# Antibody Fv variants against a type II toxin-antitoxin system HicA family toxin

Target sequence: MRTRPATPAEVDSWLTVLQQRGHLHHAQSGPDNTWTVQRERHSRPWTLHHPVLAMDWIEELVREIQQENPETRR

Starting Fv, numbered sequentially along each chain: VH: EVTLKESGPALVKPTQTLTLTCTFSGFSFSTSRVNVGWIRQPPGKALEWLANIRFSDDKLYNPSLKNRLTISKDTSKNQVVLTMTNMDPVDTATYYCARAIAGRFNVWGQGTMVTVSS VL: DIQMTQSPSSLSASVGDRVTITCLASEDVVTFLAWYQQKPGKAPKLLIYATDKLQSGVPSRFSGSGSGTDYTLTISSLQPEDFATYYCQQASKIPYTFGGGTKVEIK

The predicted pose of the binder on its target:
Amino acid sequence: MRTRPATPAEVDSWLTVLQQRGHLHHAQSGPDNTWTVQRERHSRPWTLHHPVLAMDWIEELVREIQQENPETRR
Amino acid sequence: EVTLKESGPALVKPTQTLTLTCTFSGFSFSTSRVNVGWIRQPPGKALEWLANIRFSDDKLYNPSLKNRLTISKDTSKNQVVLTMTNMDPVDTATYYCARAIAGRFNVWGQGTMVTVSS
Amino acid sequence: DIQMTQSPSSLSASVGDRVTITCLASEDVVTFLAWYQQKPGKAPKLLIYATDKLQSGVPSRFSGSGSGTDYTLTISSLQPEDFATYYCQQASKIPYTFGGGTKVEIK
Repeated sequence: MRTRPATPAEVDSWLTVLQQRGHLHHAQSGPDNTWTVQRERHSRPWTLHHPVLAMDWIEELVREIQQENPETRR
Repeated sequence: EVTLKESGPALVKPTQTLTLTCTFSGFSFSTSRVNVGWIRQPPGKALEWLANIRFSDDKLYNPSLKNRLTISKDTSKNQVVLTMTNMDPVDTATYYCARAIAGRFNVWGQGTMVTVSS
Repeated sequence: DIQMTQSPSSLSASVGDRVTITCLASEDVVTFLAWYQQKPGKAPKLLIYATDKLQSGVPSRFSGSGSGTDYTLTISSLQPEDFATYYCQQASKIPYTFGGGTKVEIK
């Protein structure tokens, strides 16, 4: 059973790892639980609003990174 | 095959609490990183989002209804439960549960009509 | 709350027509935009998510485009099964909000 809540610290930790692993060009925390993210060097940066929405976006990105698994994973 | 089905009363009196259960199959919170949400639609009107619950148990509520809504899940039963307090005739609608990936709802239940009247 | 304004509210078209539906958000939704189809007495069905990504099992005649506040659903060649009401929905901010719908009717 997963019990880790979607907190600003969890978001920060994931974005740091994704940036260090080269899956994001840029990520920066902002005021009022926002984050500015940029997928690739030439991509438009955008803002994520709310820790839960940010974690949803991160999980979608992680799923995309794993798209080379041909099992029934979606 | 992914399916969801709403269950609960068809008729509720004003001021009563509505409890709706979403029972689903073809996925579980233990095997997938998905969400389940509730959306309602008054007859002939637009859709209104109510609440989401994540596999991790994080919850989101429509702020206009936050003081009236509670969402919870039972992972072992493949169920999500929504309660809505102090029902009023304006809450008459079809209530849907749906599987969500982030903020999109990719599979919907058939919906259950709830009428609020004396 | 982000208000989603759809236009037109209804339209009449013939089989084979190209149909375009517009969704205007009251603030930037940053491509977090989905389109749904709903037929009478049925639940909505997801067609497009993230502005232009086609949901699995949806015919390729459906497409989406847009950015910022302006988004469009296009049906390139209308089929008999496409007569329905279409809704846009933003997922950029809480609460998620839907447009008022566009009813596509047979001419």

All structures and binding outcomes described here were computed, and none was measured.

## Trial 1: heavy serine 56 to isoleucine

Predicted affinity fell after heavy serine 56 was changed to isoleucine, and the mutation was dropped. The serine had grazed target Arg2, Thr3 and Arg4, whereas isoleucine brushed only Arg2. A branched hydrocarbon probably had little to offer this polar stretch.

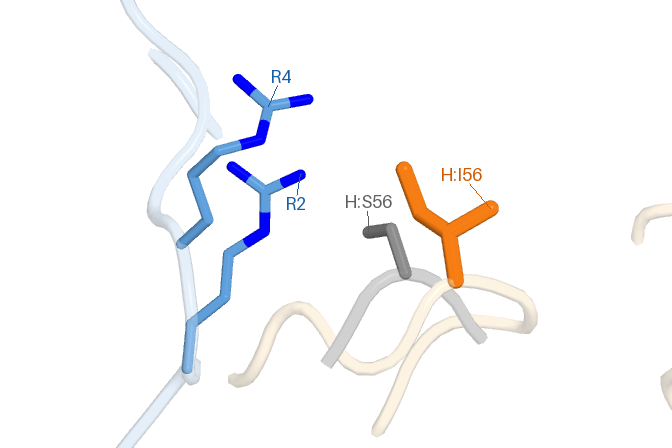
Heavy serine 56 to isoleucine, with the old side chain in gray, the new one in orange and target Arg2 and Arg4 in blue. The close-ups each come from a single predicted structure, whose polar contacts are dashed; a bond that most other predictions lack is treated as absent in the text.

## Trial 2: heavy arginine 33 to tryptophan

Heavy arginine 33 to tryptophan was predicted to leave the antibody far less able to bind, and was discarded. Although close to the like charge of target Arg2, the arginine had formed a salt bridge with Glu59 and a hydrogen bond from its own backbone to Arg63. The variant could not be placed reliably, so lost charge and added bulk were only possible causes.

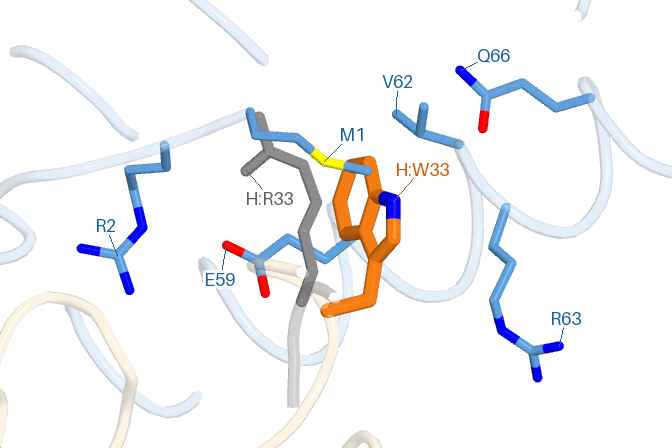
Heavy arginine 33 to tryptophan, with target Arg2, Glu59 and Arg63.

## Trial 3: heavy aspartate 58 to leucine

The modelled interface for heavy aspartate 58 to leucine was far worse than that of the running best, so aspartate stayed. It had rested against target Pro5, Ala6 and Val52 and hydrogen-bonded to the Ala6 backbone. A leucine side chain cannot make that bond, which may explain why no dependable binding arrangement emerged.

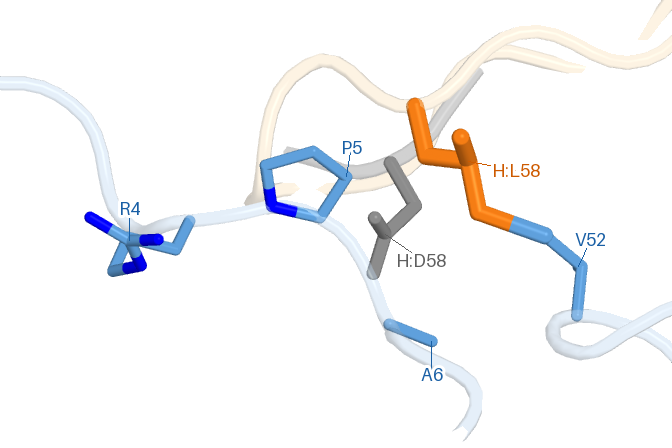
Heavy aspartate 58 to leucine, with target Pro5, Ala6 and Val52.

## Trial 4: heavy isoleucine 101 to aspartate

Heavy isoleucine 101 to aspartate brought no predicted gain or loss and was not kept. Isoleucine had only skimmed target Glu60 and Arg63. Aspartate skimmed Glu60 alone, forming no salt bridge with the arginine.

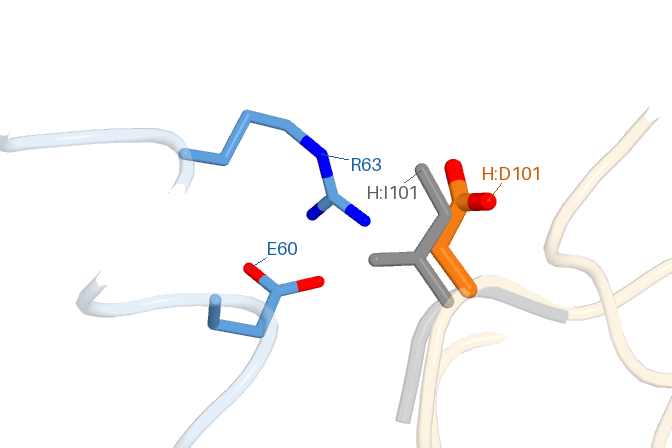
Heavy isoleucine 101 to aspartate, with target Glu60 and Arg63.

## Trial 5: heavy serine 32 to aspartate

Computed affinity after heavy serine 32 to aspartate was essentially unchanged, and serine remained. Neither residue made lasting contact with the target, so the new charge apparently found no partner.

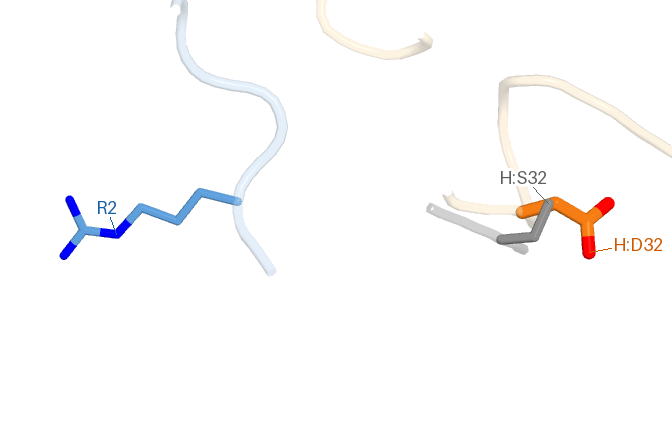
Heavy serine 32 to aspartate, with target Arg2.

## Trial 6: heavy alanine 102 to valine

Heavy alanine 102 to valine left the antibody less able to bind in the prediction, and was rejected. Alanine had lain against target Asp56, and valine reached Glu60 as well. The extra contact probably put hydrocarbon against two carboxylates without offering either a hydrogen bond.

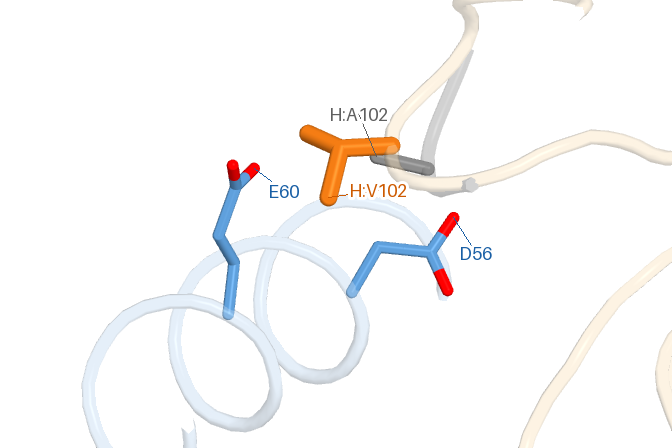
Heavy alanine 102 to valine, with target Asp56 and Glu60.

## Trial 7: heavy phenylalanine 29 to histidine

The predicted interface for heavy phenylalanine 29 to histidine was worse than that of the running best, which remained the starting design. Neither residue steadily touched the target, yet heavy Arg33 lost its salt bridge to target Glu59 and heavy Arg54 lost contact with target Val52. The phenylalanine may have supported the first heavy-chain binding loop from within.

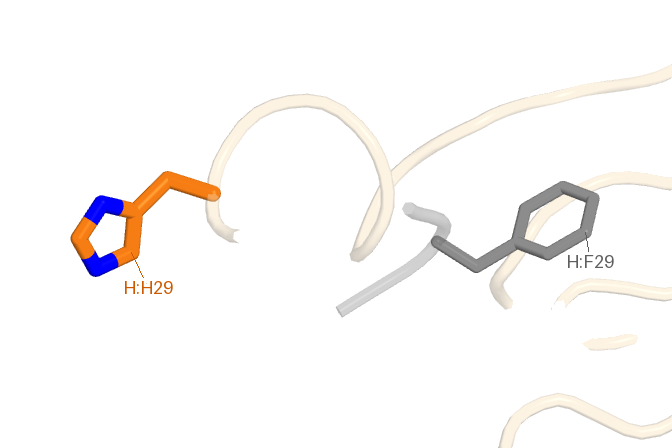
Heavy phenylalanine 29 to histidine, with the old binder laid onto the new pose and no target residue near enough to draw.

## Trial 8: light lysine 93 to tyrosine

Light lysine 93 to tyrosine was predicted to bind better and became the running best. Lysine had contacted target His49, while tyrosine lay against both His49 and Trp46, suggesting that a ring suited this aromatic patch. Light Ser92 also met target Trp46, and light Ile94 traded its contact with target Leu53 for a hydrogen bond from its own backbone to His49.

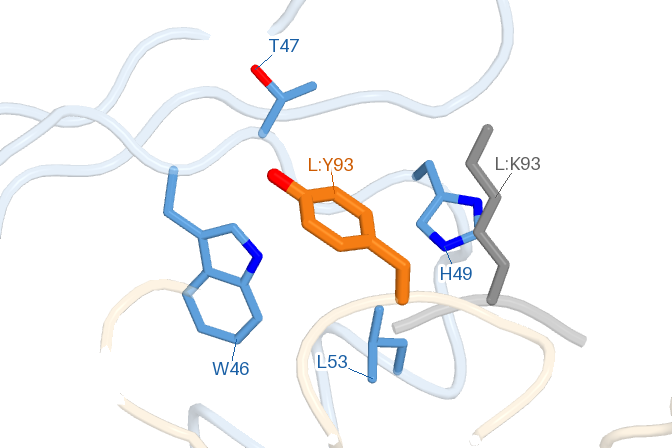
Light lysine 93 to tyrosine, with target Trp46, His49 and Leu53.

## Trial 9: heavy arginine 33 to tyrosine

Predicted affinity dropped sharply after heavy arginine 33 to tyrosine, so arginine was retained. In the running best it had leaned on target Met1, but the variant gave no trustworthy complex to compare. Together with the tryptophan result, this suggested that large aromatic rings fitted the position poorly.

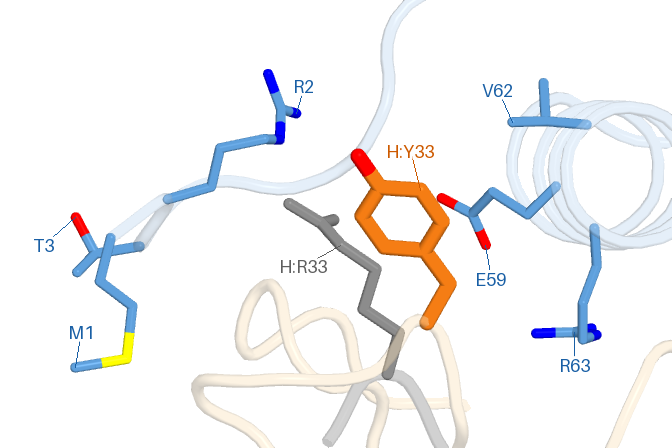
Heavy arginine 33 to tyrosine, with target Met1, Arg2, Glu59 and Arg63.

## Trial 10: light valine 30 to glutamine

Light valine 30 to glutamine was predicted to leave the antibody better able to bind, and was carried forward. Glutamine preserved valine's contact with target Trp46 and reached Thr47, hydrogen-bonding to its backbone. The longer, polar side chain probably suited the exposed backbone of this strand. Light Tyr93 also gained a hydrogen bond to target His49, although heavy Asn35 lost one to target Asp56.

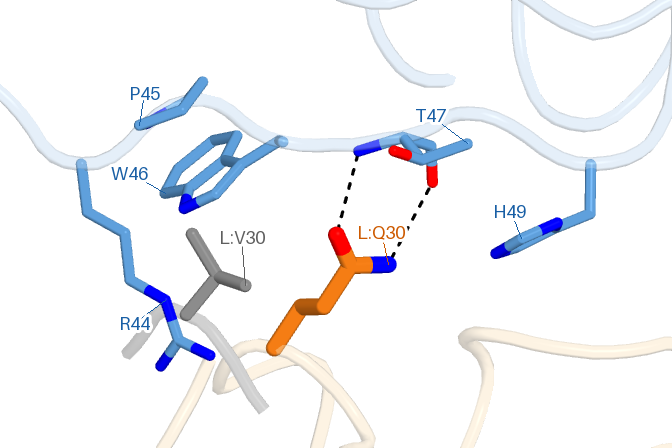
Light valine 30 to glutamine, with target Trp46, Thr47 and His49.

## Trial 11: heavy asparagine 35 to serine and light serine 92 to aspartate

With heavy asparagine 35 to serine and light serine 92 to aspartate, the computed interface about equalled that of the running best, and neither mutation was kept. Heavy Ser35 gave up a marginal contact with target Asp56. Light Asp92 grazed target His49 and Leu53 as serine had, along with Thr47, so the changes at both sites involved only faint contacts.

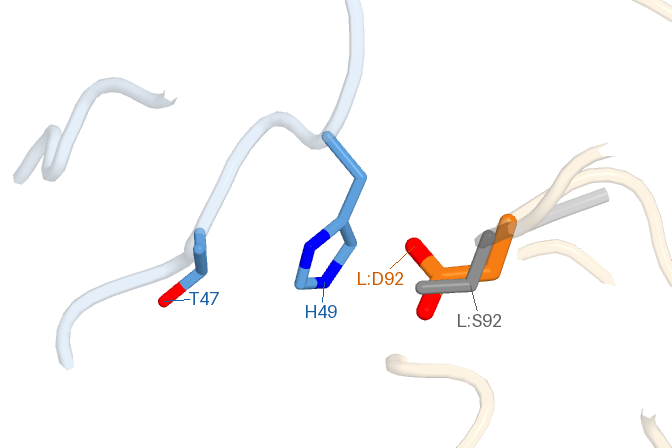
Light serine 92 to aspartate, with target Thr47 and His49.

## Trial 12: light glutamine 30 to histidine and light alanine 91 to glycine

Light glutamine 30 to histidine with light alanine 91 to glycine neither helped nor hurt predicted binding, and both were set aside. Histidine held on to target Trp46 and picked up Arg44, perhaps offsetting the lost bond to the Thr47 backbone. Light position 91 only brushed target Leu53 with either residue.

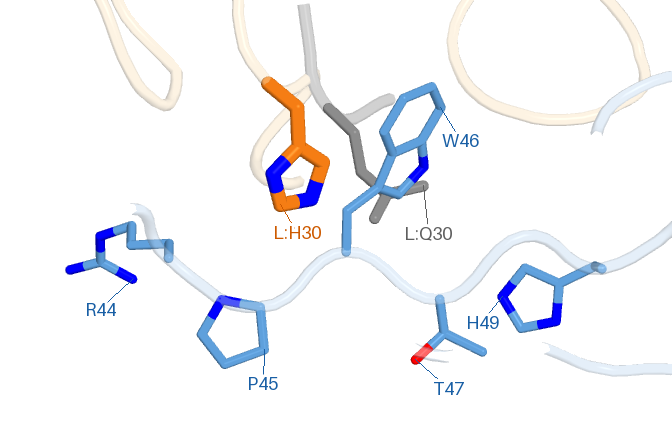
Light glutamine 30 to histidine, with target Arg44, Trp46 and Thr47.

## Trial 13: heavy phenylalanine 55 to tyrosine and heavy alanine 102 to asparagine

Modelled affinity improved after heavy phenylalanine 55 to tyrosine and heavy alanine 102 to asparagine, and both entered the running best. Tyrosine kept the ring's contacts with target Thr3 and Glu59, added Met1, and hydrogen-bonded to Glu59 and the Arg4 backbone.

Asparagine extended alanine's contact with target Asp56 to Glu60, as valine had, but also bonded to the Trp57 backbone. Both mutations supplied polar groups to a polar surface, a plausible reason for the gain, though neither could be credited alone.

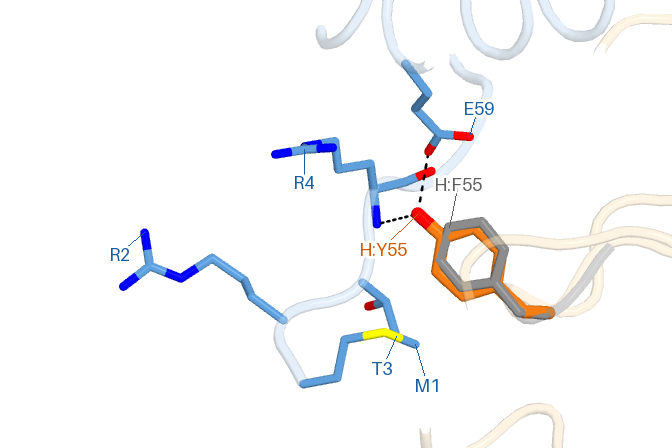
Heavy phenylalanine 55 to tyrosine, with target Met1, Thr3, Arg4 and Glu59.

## Trial 14: heavy arginine 54 to tyrosine

Heavy arginine 54 to tyrosine was computed to leave the antibody less able to bind, and was dropped. Arginine had formed salt bridges with target Asp56 and Glu59, bonded to the Arg4 backbone and touched Ala6 and Val52. Tyrosine met target Arg2, Val52 and Asp56, but its neutral hydrogen bond to Asp56 probably could not replace the charge pairing.

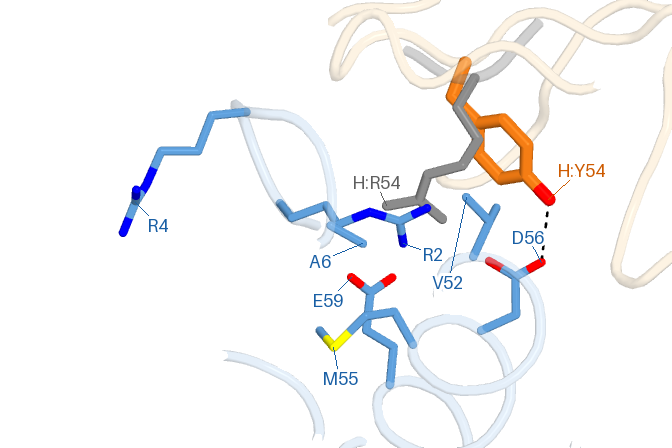
Heavy arginine 54 to tyrosine, with target Arg4, Val52, Asp56 and Glu59.

## Trial 15: heavy arginine 54 to tyrosine and heavy asparagine 102 to valine

The predicted interface for heavy arginine 54 to tyrosine with heavy asparagine 102 to valine was worse than that of the running best, and neither was adopted. Tyrosine again forfeited the salt bridges. Valine stayed against target Asp56 and Glu60 but lacked asparagine's bond to the Trp57 backbone. Because the tyrosine had been unfavorable alone, valine's share remained unclear.

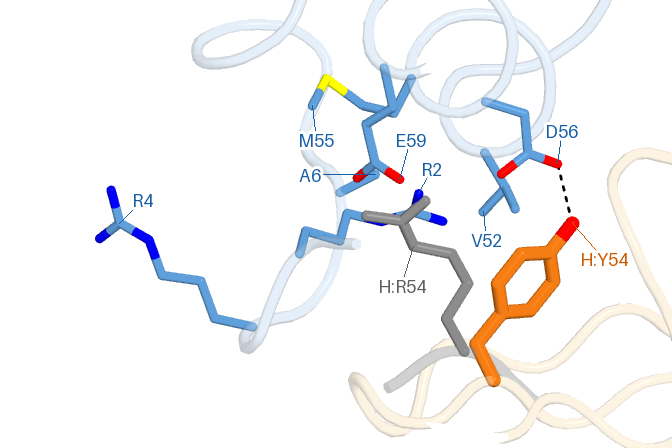
Heavy arginine 54 to tyrosine, with target Arg2, Val52, Asp56 and Glu59.

## Trial 16: heavy aspartate 58 to asparagine and light serine 92 to histidine

Heavy aspartate 58 to asparagine with light serine 92 to histidine gave no clear gain or loss in predicted binding, so the running best stood. Asparagine preserved the bond to the target Ala6 backbone, hinting that hydrogen bonding mattered more there than charge. Histidine went beyond serine's faint contacts to bond with target His49 and the Thr47 backbone. Possibly offsetting this, light Phe32 lost contact with target Leu48, and light Tyr96 with target Leu53.

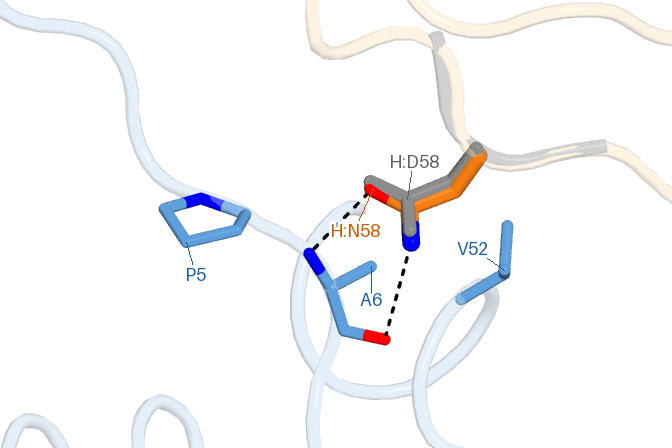
Heavy aspartate 58 to asparagine, with target Pro5, Ala6 and Val52.

## Trial 17: heavy arginine 33 to alanine

Predicted affinity declined after heavy arginine 33 to alanine, and the mutation was rejected. Arginine had lain against target Met1, Arg4 and Glu59 and bonded to the Arg2 backbone, whereas alanine offered only a bond from its own backbone to Glu59. Heavy Arg54 and Tyr55 both lost their bonds to the target Arg4 backbone, suggesting that the long side chain helped position the target's N-terminal loop.

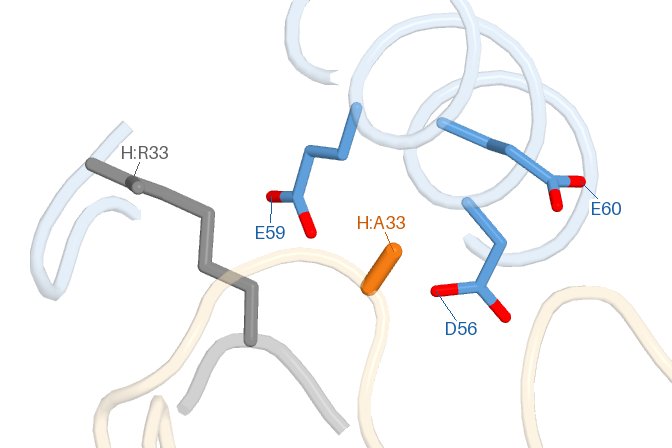
Heavy arginine 33 to alanine, with the old binder laid onto the new pose and target Asp56, Glu59 and Glu60 drawn.

## The overall best design

The best design came from trial 13 and combined light lysine 93 to tyrosine, light valine 30 to glutamine, heavy phenylalanine 55 to tyrosine and heavy alanine 102 to asparagine. It was predicted to bind far better than the start, with a confidently modelled interface.

Final sequences: VH: EVTLKESGPALVKPTQTLTLTCTFSGFSFSTSRVNVGWIRQPPGKALEWLANIRYSDDKLYNPSLKNRLTISKDTSKNQVVLTMTNMDPVDTATYYCARAINGRFNVWGQGTMVTVSS VL: DIQMTQSPSSLSASVGDRVTITCLASEDVQTFLAWYQQKPGKAPKLLIYATDKLQSGVPSRFSGSGSGTDYTLTISSLQPEDFATYYCQQASYIPYTFGGGTKVEIK

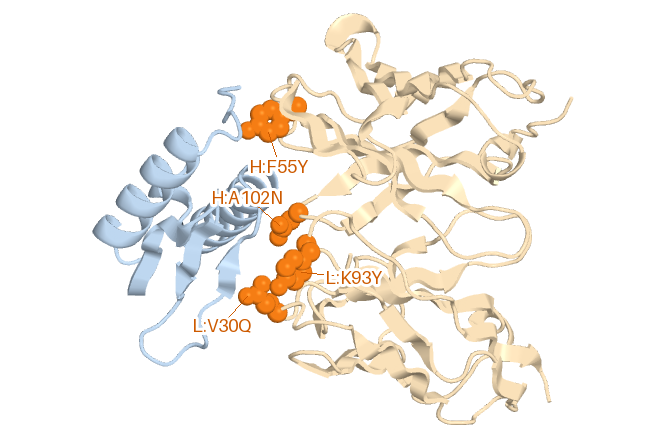
The whole final complex, with the target in pale blue, the binder in pale orange and the side chains that differ from the start as orange spheres.

## What the predictions favored

On the target's acidic helix, the predictions favored positive charge and hydrogen bonding. Heavy Arg54 paired with target Asp56 and Glu59, and heavy Arg104, never varied, with target Glu60. Heavy Tyr55 and Asn102, favored as a pair, added hydrogen bonds. Along the target's N-terminal loop, the preferred residues were arginine at heavy 33 and a small hydrogen-bonding side chain at heavy 58, aspartate or possibly asparagine.

Around target Trp46, Thr47 and His49, the predictions favored tyrosine at light 93 and a polar residue with some reach, such as glutamine, at light 30. Light Phe32 covered target Trp46, Leu48 and Trp57, light Ile94 and Tyr96 met target Leu53, and heavy Leu60 met target His50 and Val52, although no alternatives were tried at those positions.

The changes most strongly disfavored were large aromatic rings at heavy 33 and leucine at heavy 58. The predictions also argued against trimming heavy Arg33 to alanine, exchanging heavy Arg54 for tyrosine, putting branched hydrocarbons at heavy 56 or 102, and replacing heavy Phe29 with histidine, even though that phenylalanine made no lasting contact with the target.